Side-chain replacements in a nanobody designed against a DUF1272 domain-containing protein

The starting design was a 120-residue nanobody that sat against a site made mostly of loops on its target, a DUF1272 domain-containing protein. All structures and binding outcomes were predicted from models, not measured.

Target sequence: MLELRPNCECCDCDLPPDASHARICSFECTFCAACSEQKLGGLCPNCGGELLARPRRPASKLTDNPASTVRVNTPEGC

Starting design: QVKLQQSGGGLVQPGGSLRLSCAASESSFSLYNAGWYRQAPGNQRELVATIYSEGGTRYADSVKGRFTISRDNAKNTVYLQMNNLEPGDTAVYYCNLRLMLDKYDYENYWGQGTQVTVSS

Backbone model:
């Protein structure tokens, strides 16, 4: 299941499950749109693949399919 | 287990050039993303340049237009060509290899470090 991770790995800003500005790679590494555009050039620093808009999980599905609570913050790789 | 051997570096005057090399002991080198980081005394380590296994590159703003990262997969080597060096480029430079294996799971290897000193 797609993990809705709670934060940007670069700047640590919160990215709640309904955020419109979350970006992910195919391994689901998660960044905010600002960091993706301004620091990363639209490429994941971990896998090198594209960063695309994260789909938002419908609110009615979150109770049984909650967002991830695992925070990853590695600003030195950005 | 991957071992990284760095070479190059040294003392250069402002405006000069240096080329850093980093050779890997890994036959699957072409699968890795490679990068150069630097750390000046009293500062955090910062990204200088990355070259992805798919060929894309990324540079820190402070080095764009002056530094060029490249790789030779046949020699398992990544390079950093540094032109028009400034005193602010003085740091220990580290090469890095990174391979994404799965979610939250990647290999991450660092070279031993190479001193670059830019002073008049």
């Amino acid at each position: 299941m797609l993990e809705l991770r709670p934060n940007c790995e670069c700047c640590d800003c919160d990215l709640p499950p309904d955020a419109s500005h979350a970006r992910i790679c195919s391994f689901e590494c998660t960044f905010c749109a600002a960091c993706s555009e301004q620091k990363l050039g639209g490429l994941c620093p971990n896998c090198g693949g594209e960063l695309l808009a994260r789909p938002r999980r419908p609110a009615s599905k979150l109770t049984d399919n909650p967002a991830s609570t695992v925070r990853v913050n590695t600003p030195e790789g950005c | 287990q991957v071992k990284l051997q760095q070479s190059g570096g040294g003392l250069v005057q402002p405006g000069g050039s240096l080329r850093l090399s980093c050779a890997a002991s890994e036959s699957s080198f072409s699968l890795y993303n490679a990068g150069w980081y630097r750390q000046a005394p009293g500062n955090q380590r910062e990204l200088v340049a990355t070259i992805y296994s798919e060929g894309g590159t990324r540079y820190a703003d402070s080095v764009k237009g002056r530094f060029t990262i490249s790789r030779d997969n046949a020699k398992n080597t990544v390079y950093l060509q540094m032109n028009n060096l400034e005193p602010g480029d003085t740091a220990v430079y580290y090469c890095n290899l990174r391979l994404m294996l799965d979610k939250y799971d990647y290999e991450n290897y660092w070279g031993q470090g190479t001193q670059v000193t830019v002073s008049s």

Numbering is sequential along each chain and follows no antibody scheme. In the binder's CDR3, Lys103 and Tyr104 met a charged patch around target Glu3, while Arg98 and Met100 converged on target Asn46, as did Asn33 of CDR1. In CDR2, Tyr52 lay against target Leu43 and Gly48, and Arg58 reached target Lys39 and Leu40. Framework Tyr37 touched target Gly77.

Following p.Met100Phe, the binder was predicted to bind more weakly. Methionine had nestled among target Phe27, Cys29, Asn46 and Cys47, whereas the phenylalanine variant could not be placed reliably. A flexible chain may fit there better than a rigid ring.

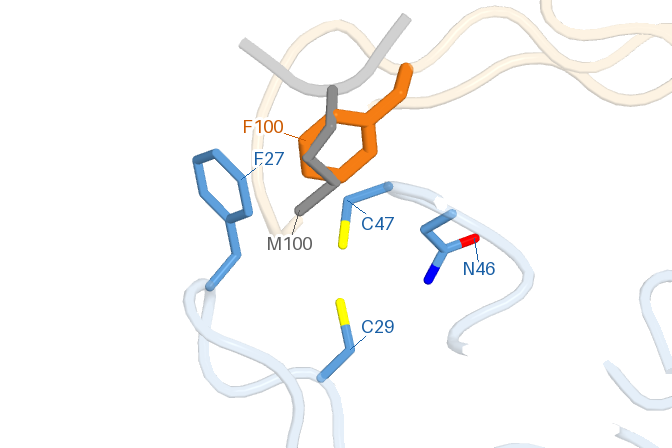
The p.Met100Phe site, with the old side chain in gray, the new one in orange, and target Phe27, Cys29, Asn46 and Cys47 in blue. Only one of the repeated predictions is pictured each time, with dashes for its possible hydrogen bonds; the description keeps to bonds found in a majority of the models.

Predicted affinity after p.Tyr104Val stood below that of the starting design. Tyrosine had hydrogen-bonded to target Glu3 and Arg5 and rested against target Val70 and Val72. Valine lacks both ring and hydroxyl, a plausible cause, although the variant's pose was too uncertain to show its contacts.

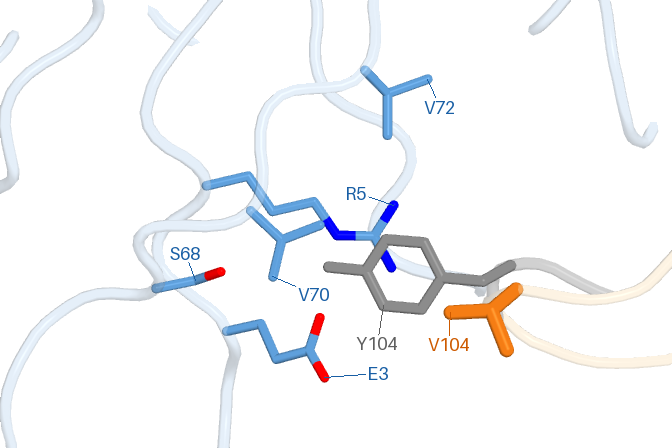
Replacement p.Tyr104Val beside target Glu3, Arg5, Val70 and Val72.

The p.Gly56Pro variant's modelled grip was tighter than before. Glycine at this CDR2 position had made no lasting contact, while proline leaned on target Leu43. Its ring offered a nonpolar partner for the leucine and may also have stiffened the loop. The replacement was carried forward.

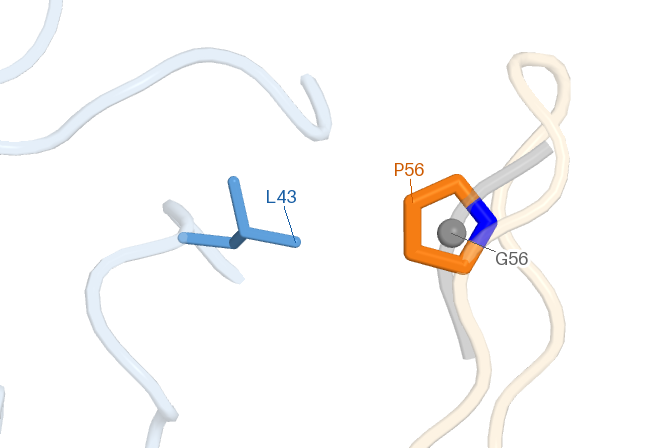
Replacement p.Gly56Pro beside target Leu43.

When p.Lys103Ser was tried, the best design so far remained the better predicted binder. Lysine had formed salt bridges with target Glu3 and Glu28 and lain along the latter. Serine instead hydrogen-bonded to the backbone of target Phe27, apparently too little to compensate.

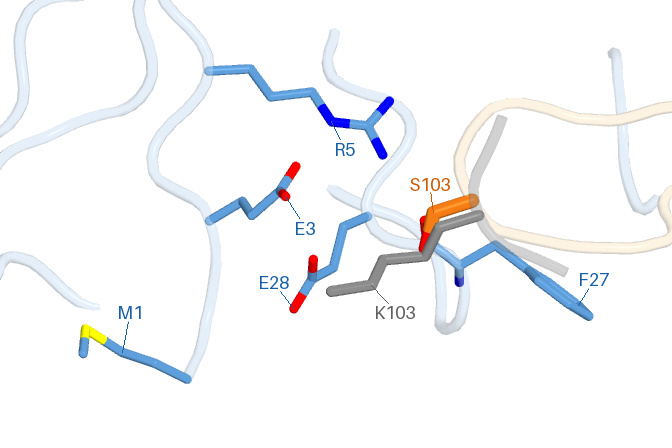
Replacement p.Lys103Ser with target Glu3, Phe27 and Glu28.

For p.Arg58Glu, computed binding deteriorated sharply. In the best design so far, Arg58 lay against target Leu40 and hydrogen-bonded to the backbone of target Gly77 and Cys78. Glutamate, which cannot donate such bonds, touched target Leu43 instead. Binder Tyr37 gained a hydrogen bond, but Lys103 and Tyr104 lost contacts, suggesting a disturbance that extended to CDR3.

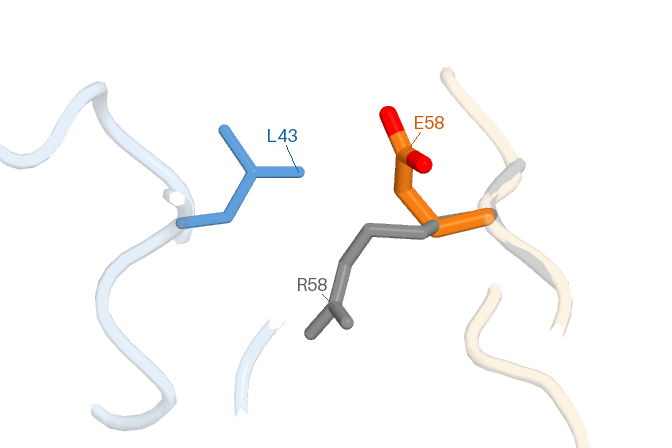
Replacement p.Arg58Glu near target Leu43, with the old binder laid onto the new pose.

Following p.Arg58Lys, the binder was expected to bind more weakly. Lysine kept the charge but held no stable contact, and binder Tyr52 lost touch with target Leu43. Positive charge alone thus seemed insufficient without arginine's broad guanidinium group, which can donate several hydrogen bonds in one plane.

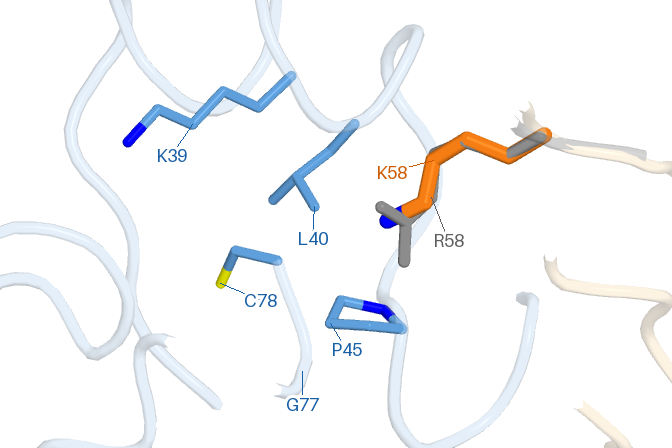
Replacement p.Arg58Lys with target Leu40, Gly77 and Cys78.

Modelled affinity after p.Arg58Val + p.Asp102Leu fell below that of the best design so far. Valine lost arginine's backbone bonds and only grazed the region around target Leu40, while CDR3 position 102 brushed target Phe27 as before. Binder Tyr37 and Tyr52 gained contacts, but Pro56 left target Leu43. The effects of the two replacements could not be separated.

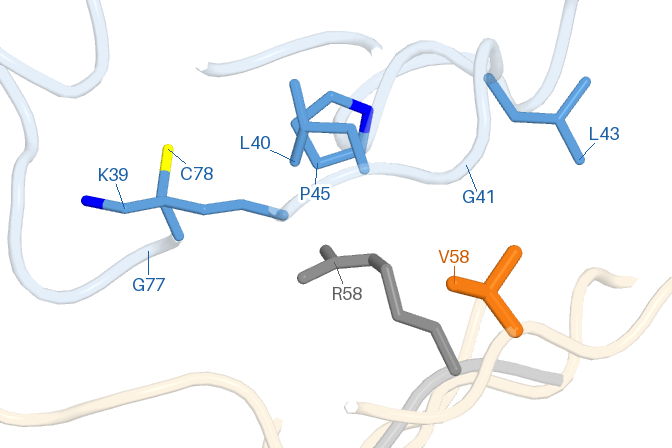
Replacement p.Arg58Val with target Lys39, Leu40, Gly41 and Leu43.

The p.Tyr104Thr variant's predicted hold was far looser than before. Threonine kept none of tyrosine's contacts, and neighbouring Lys103 no longer rested on target Glu28. A hydroxyl on so short a side chain probably could not reach target Glu3 and Arg5.

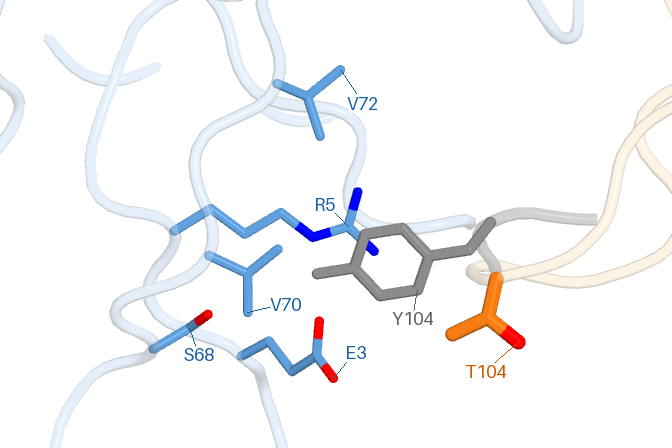
Replacement p.Tyr104Thr with target Glu3, Arg5, Val70 and Val72.

Set against p.Arg98Tyr, the best design so far was still the stronger binder in the models. Tyrosine preserved the hydrogen bond to target Asn46 and pressed against that residue, and binder Tyr37 and Trp110 reached target Glu76. However, binder Tyr104 lost its bond to target Arg5 and its contact with target Val70, which may have outweighed those gains.

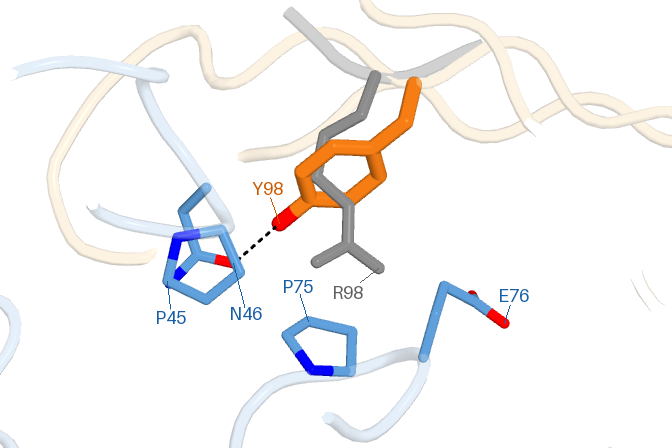
Replacement p.Arg98Tyr with target Asn46 and Glu76.

With p.Asp102Gly + p.Lys103Arg, predicted binding deteriorated. Position 102 still only skimmed target Phe27. Arginine kept both salt bridges, but lay along target Glu3 instead of Glu28 and brought its charge close to target Arg5. Repulsion may have contributed, though the glycine could also have been responsible.

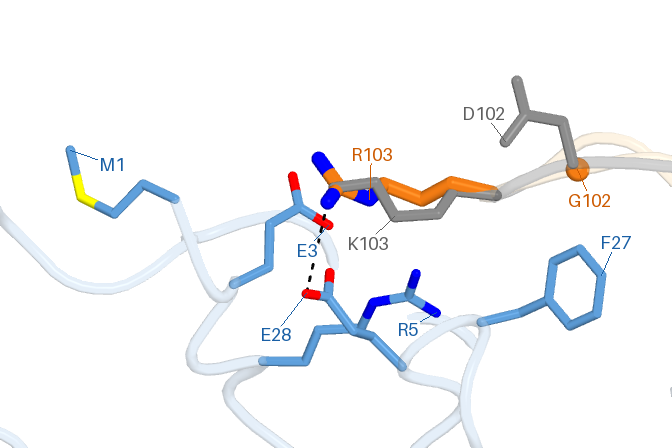
Replacements p.Asp102Gly + p.Lys103Arg with target Glu3, Arg5, Phe27 and Glu28.

Following p.Asn33Ile, the binder was predicted to bind more strongly. A hydrogen bond to the backbone of target Asn46 gave way to close contact with target Asn46 and Cys47. Covering this loop with a nonpolar side chain was apparently worth more than a polar bond for which water competes. The replacement was kept alongside Pro56.

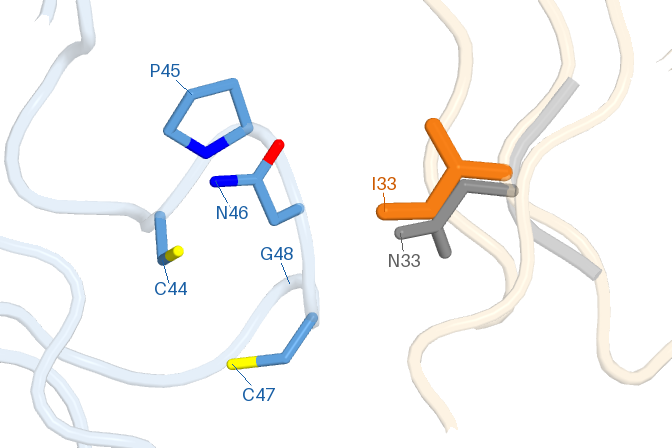
Replacement p.Asn33Ile beside target Asn46 and Cys47.

Computed affinity after p.Lys103His stood about level with that of the best design so far. Histidine gave up both salt bridges but stayed against target Glu28 and added contact with target Phe27. The salt bridges therefore seemed replaceable, perhaps because the ring covered both residues. Lysine was retained.

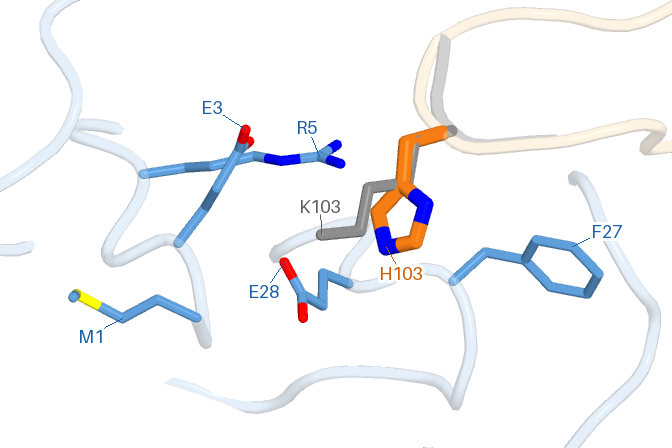
Replacement p.Lys103His with target Glu3, Phe27 and Glu28.

The p.Arg58Gln + p.Arg98Tyr variant's modelled grip was much looser than before. Arg58 had by then been bonding to the backbone of target Lys39, Gly77 and Cys78, whereas glutamine touched and bonded to target Leu40 alone. Tyr98 met target Asn46 without arginine's hydrogen bond. Both losses may have mattered, but their shares were unresolved.

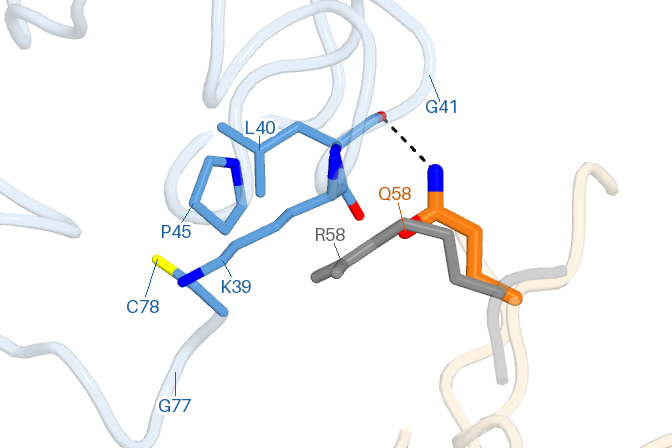
Replacement p.Arg58Gln with target Lys39, Leu40, Gly77 and Cys78.

Introducing p.Tyr104Asn left the best design so far as the better predicted binder. Asparagine kept a hydrogen bond to target Arg5 but lost target Glu3, Val70 and Val72. Together with the valine and threonine variants, this suggested that the site called for tyrosine's reach and aromatic surface as well as a polar tip.

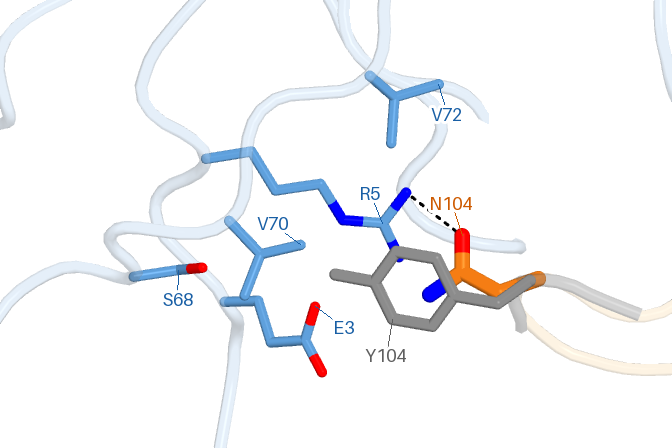
Replacement p.Tyr104Asn with target Glu3, Arg5, Val70 and Val72.

For p.Lys103Val, modelled binding declined. Valine rested on target Phe27 but lost the salt bridges and the contact with target Glu28. Lysine and histidine had both lain against that glutamate, unlike serine, arginine and valine, so this fit may have counted for more than charge.

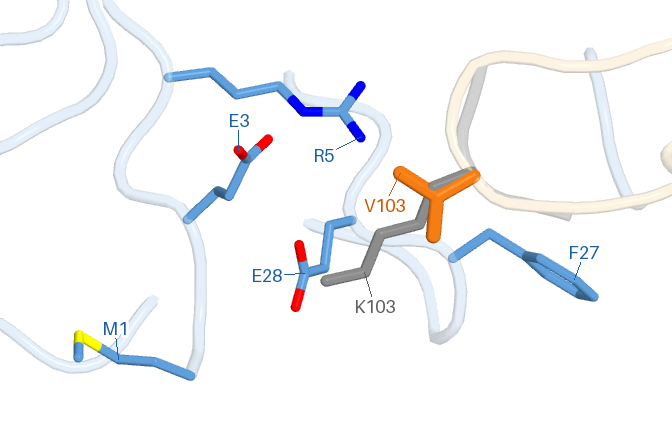
Replacement p.Lys103Val with target Glu3, Phe27 and Glu28.

Following p.Asp102Gly alone, the binder was expected to bind more weakly. Either residue made only glancing contact with target Phe27, and binder Tyr37 even gained a contact with target Glu76, so the contacts did not explain the result. Glycine may have made CDR3 too flexible.

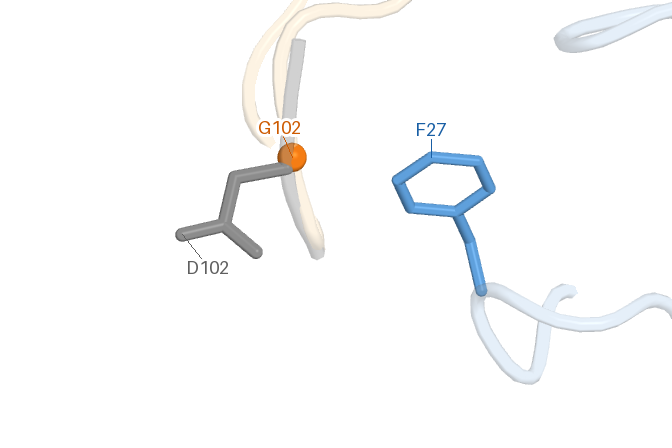
Replacement p.Asp102Gly near target Phe27.

Predicted affinity after p.Pro56Gly stood below that of the best design so far. Restoring glycine removed the contact with target Leu43, and binder Arg58 lost its bond to the backbone of target Gly77. This supported the idea that proline both supplied a contact and steadied CDR2.

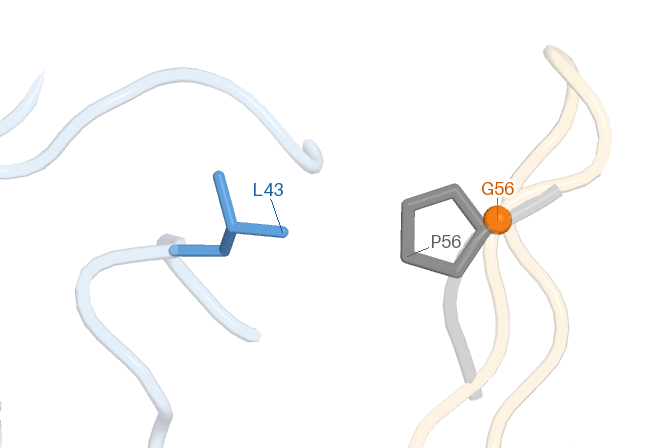
Replacement p.Pro56Gly beside target Leu43.

The p.Tyr52Asn + p.Asn108Asp variant's computed grip was tighter than before. Asn52 only brushed target Leu43 and Gly48, where tyrosine had rested, and CDR3 position 108 had no persistent target contact in either form. Binder Arg98 settled against target Asn46, while binder Arg58 lost its bond to target Lys39. These changes did not clearly explain the gain, and neither replacement was tested alone. Both were kept.

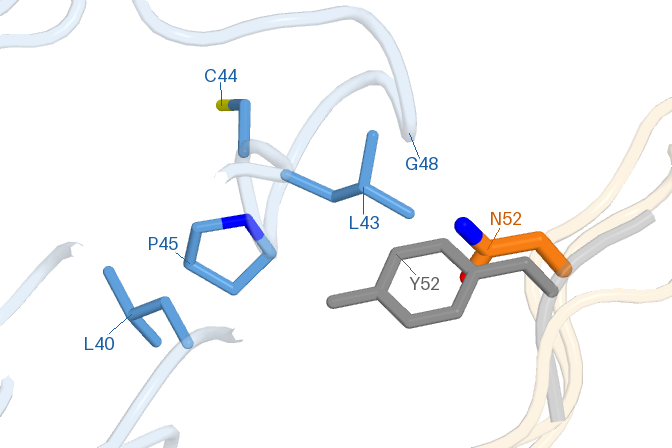
Replacement p.Tyr52Asn with target Leu43 and Gly48.

The best design overall carried p.Asn33Ile + p.Tyr52Asn + p.Gly56Pro + p.Asn108Asp. It was predicted to bind far better than the starting design, and its interface was modelled with moderate confidence.

Final design: QVKLQQSGGGLVQPGGSLRLSCAASESSFSLYIAGWYRQAPGNQRELVATINSEGPTRYADSVKGRFTISRDNAKNTVYLQMNNLEPGDTAVYYCNLRLMLDKYDYEDYWGQGTQVTVSS

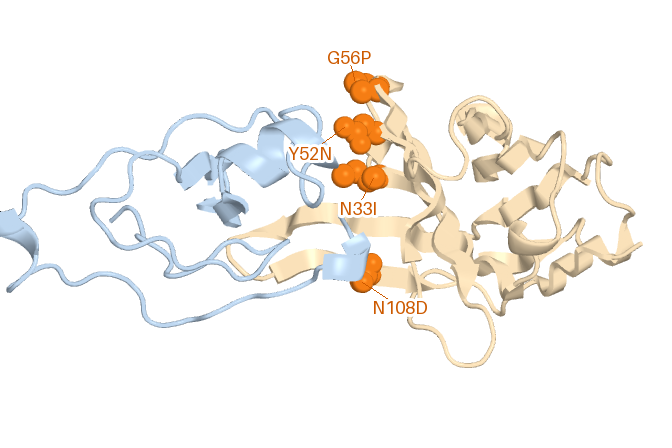
The whole final complex, with the target in pale blue, the binder in pale orange and the side chains that differ from the start as orange spheres.

Taken together, the predictions favored a binder that covered target Asn46 and Cys47 with nonpolar Ile33 and flexible Met100, with Arg98 hydrogen-bonding to the asparagine. In CDR2 they favored Pro56 against target Leu43, and Arg58 spanning target Leu40 and the backbone of target Gly77 and Cys78. At the charged patch they favored tyrosine at binder position 104, to engage target Glu3, Arg5 and the nearby valines, and lysine or histidine at 103, to lie against target Glu28. Binder Asn52 and Asp108 were supported only as a pair. The predictions argued against phenylalanine at binder position 100, tyrosine at 98, glycine at 56 or 102, small side chains at 103 or 104, and every tested departure from arginine at 58, notably charge reversal.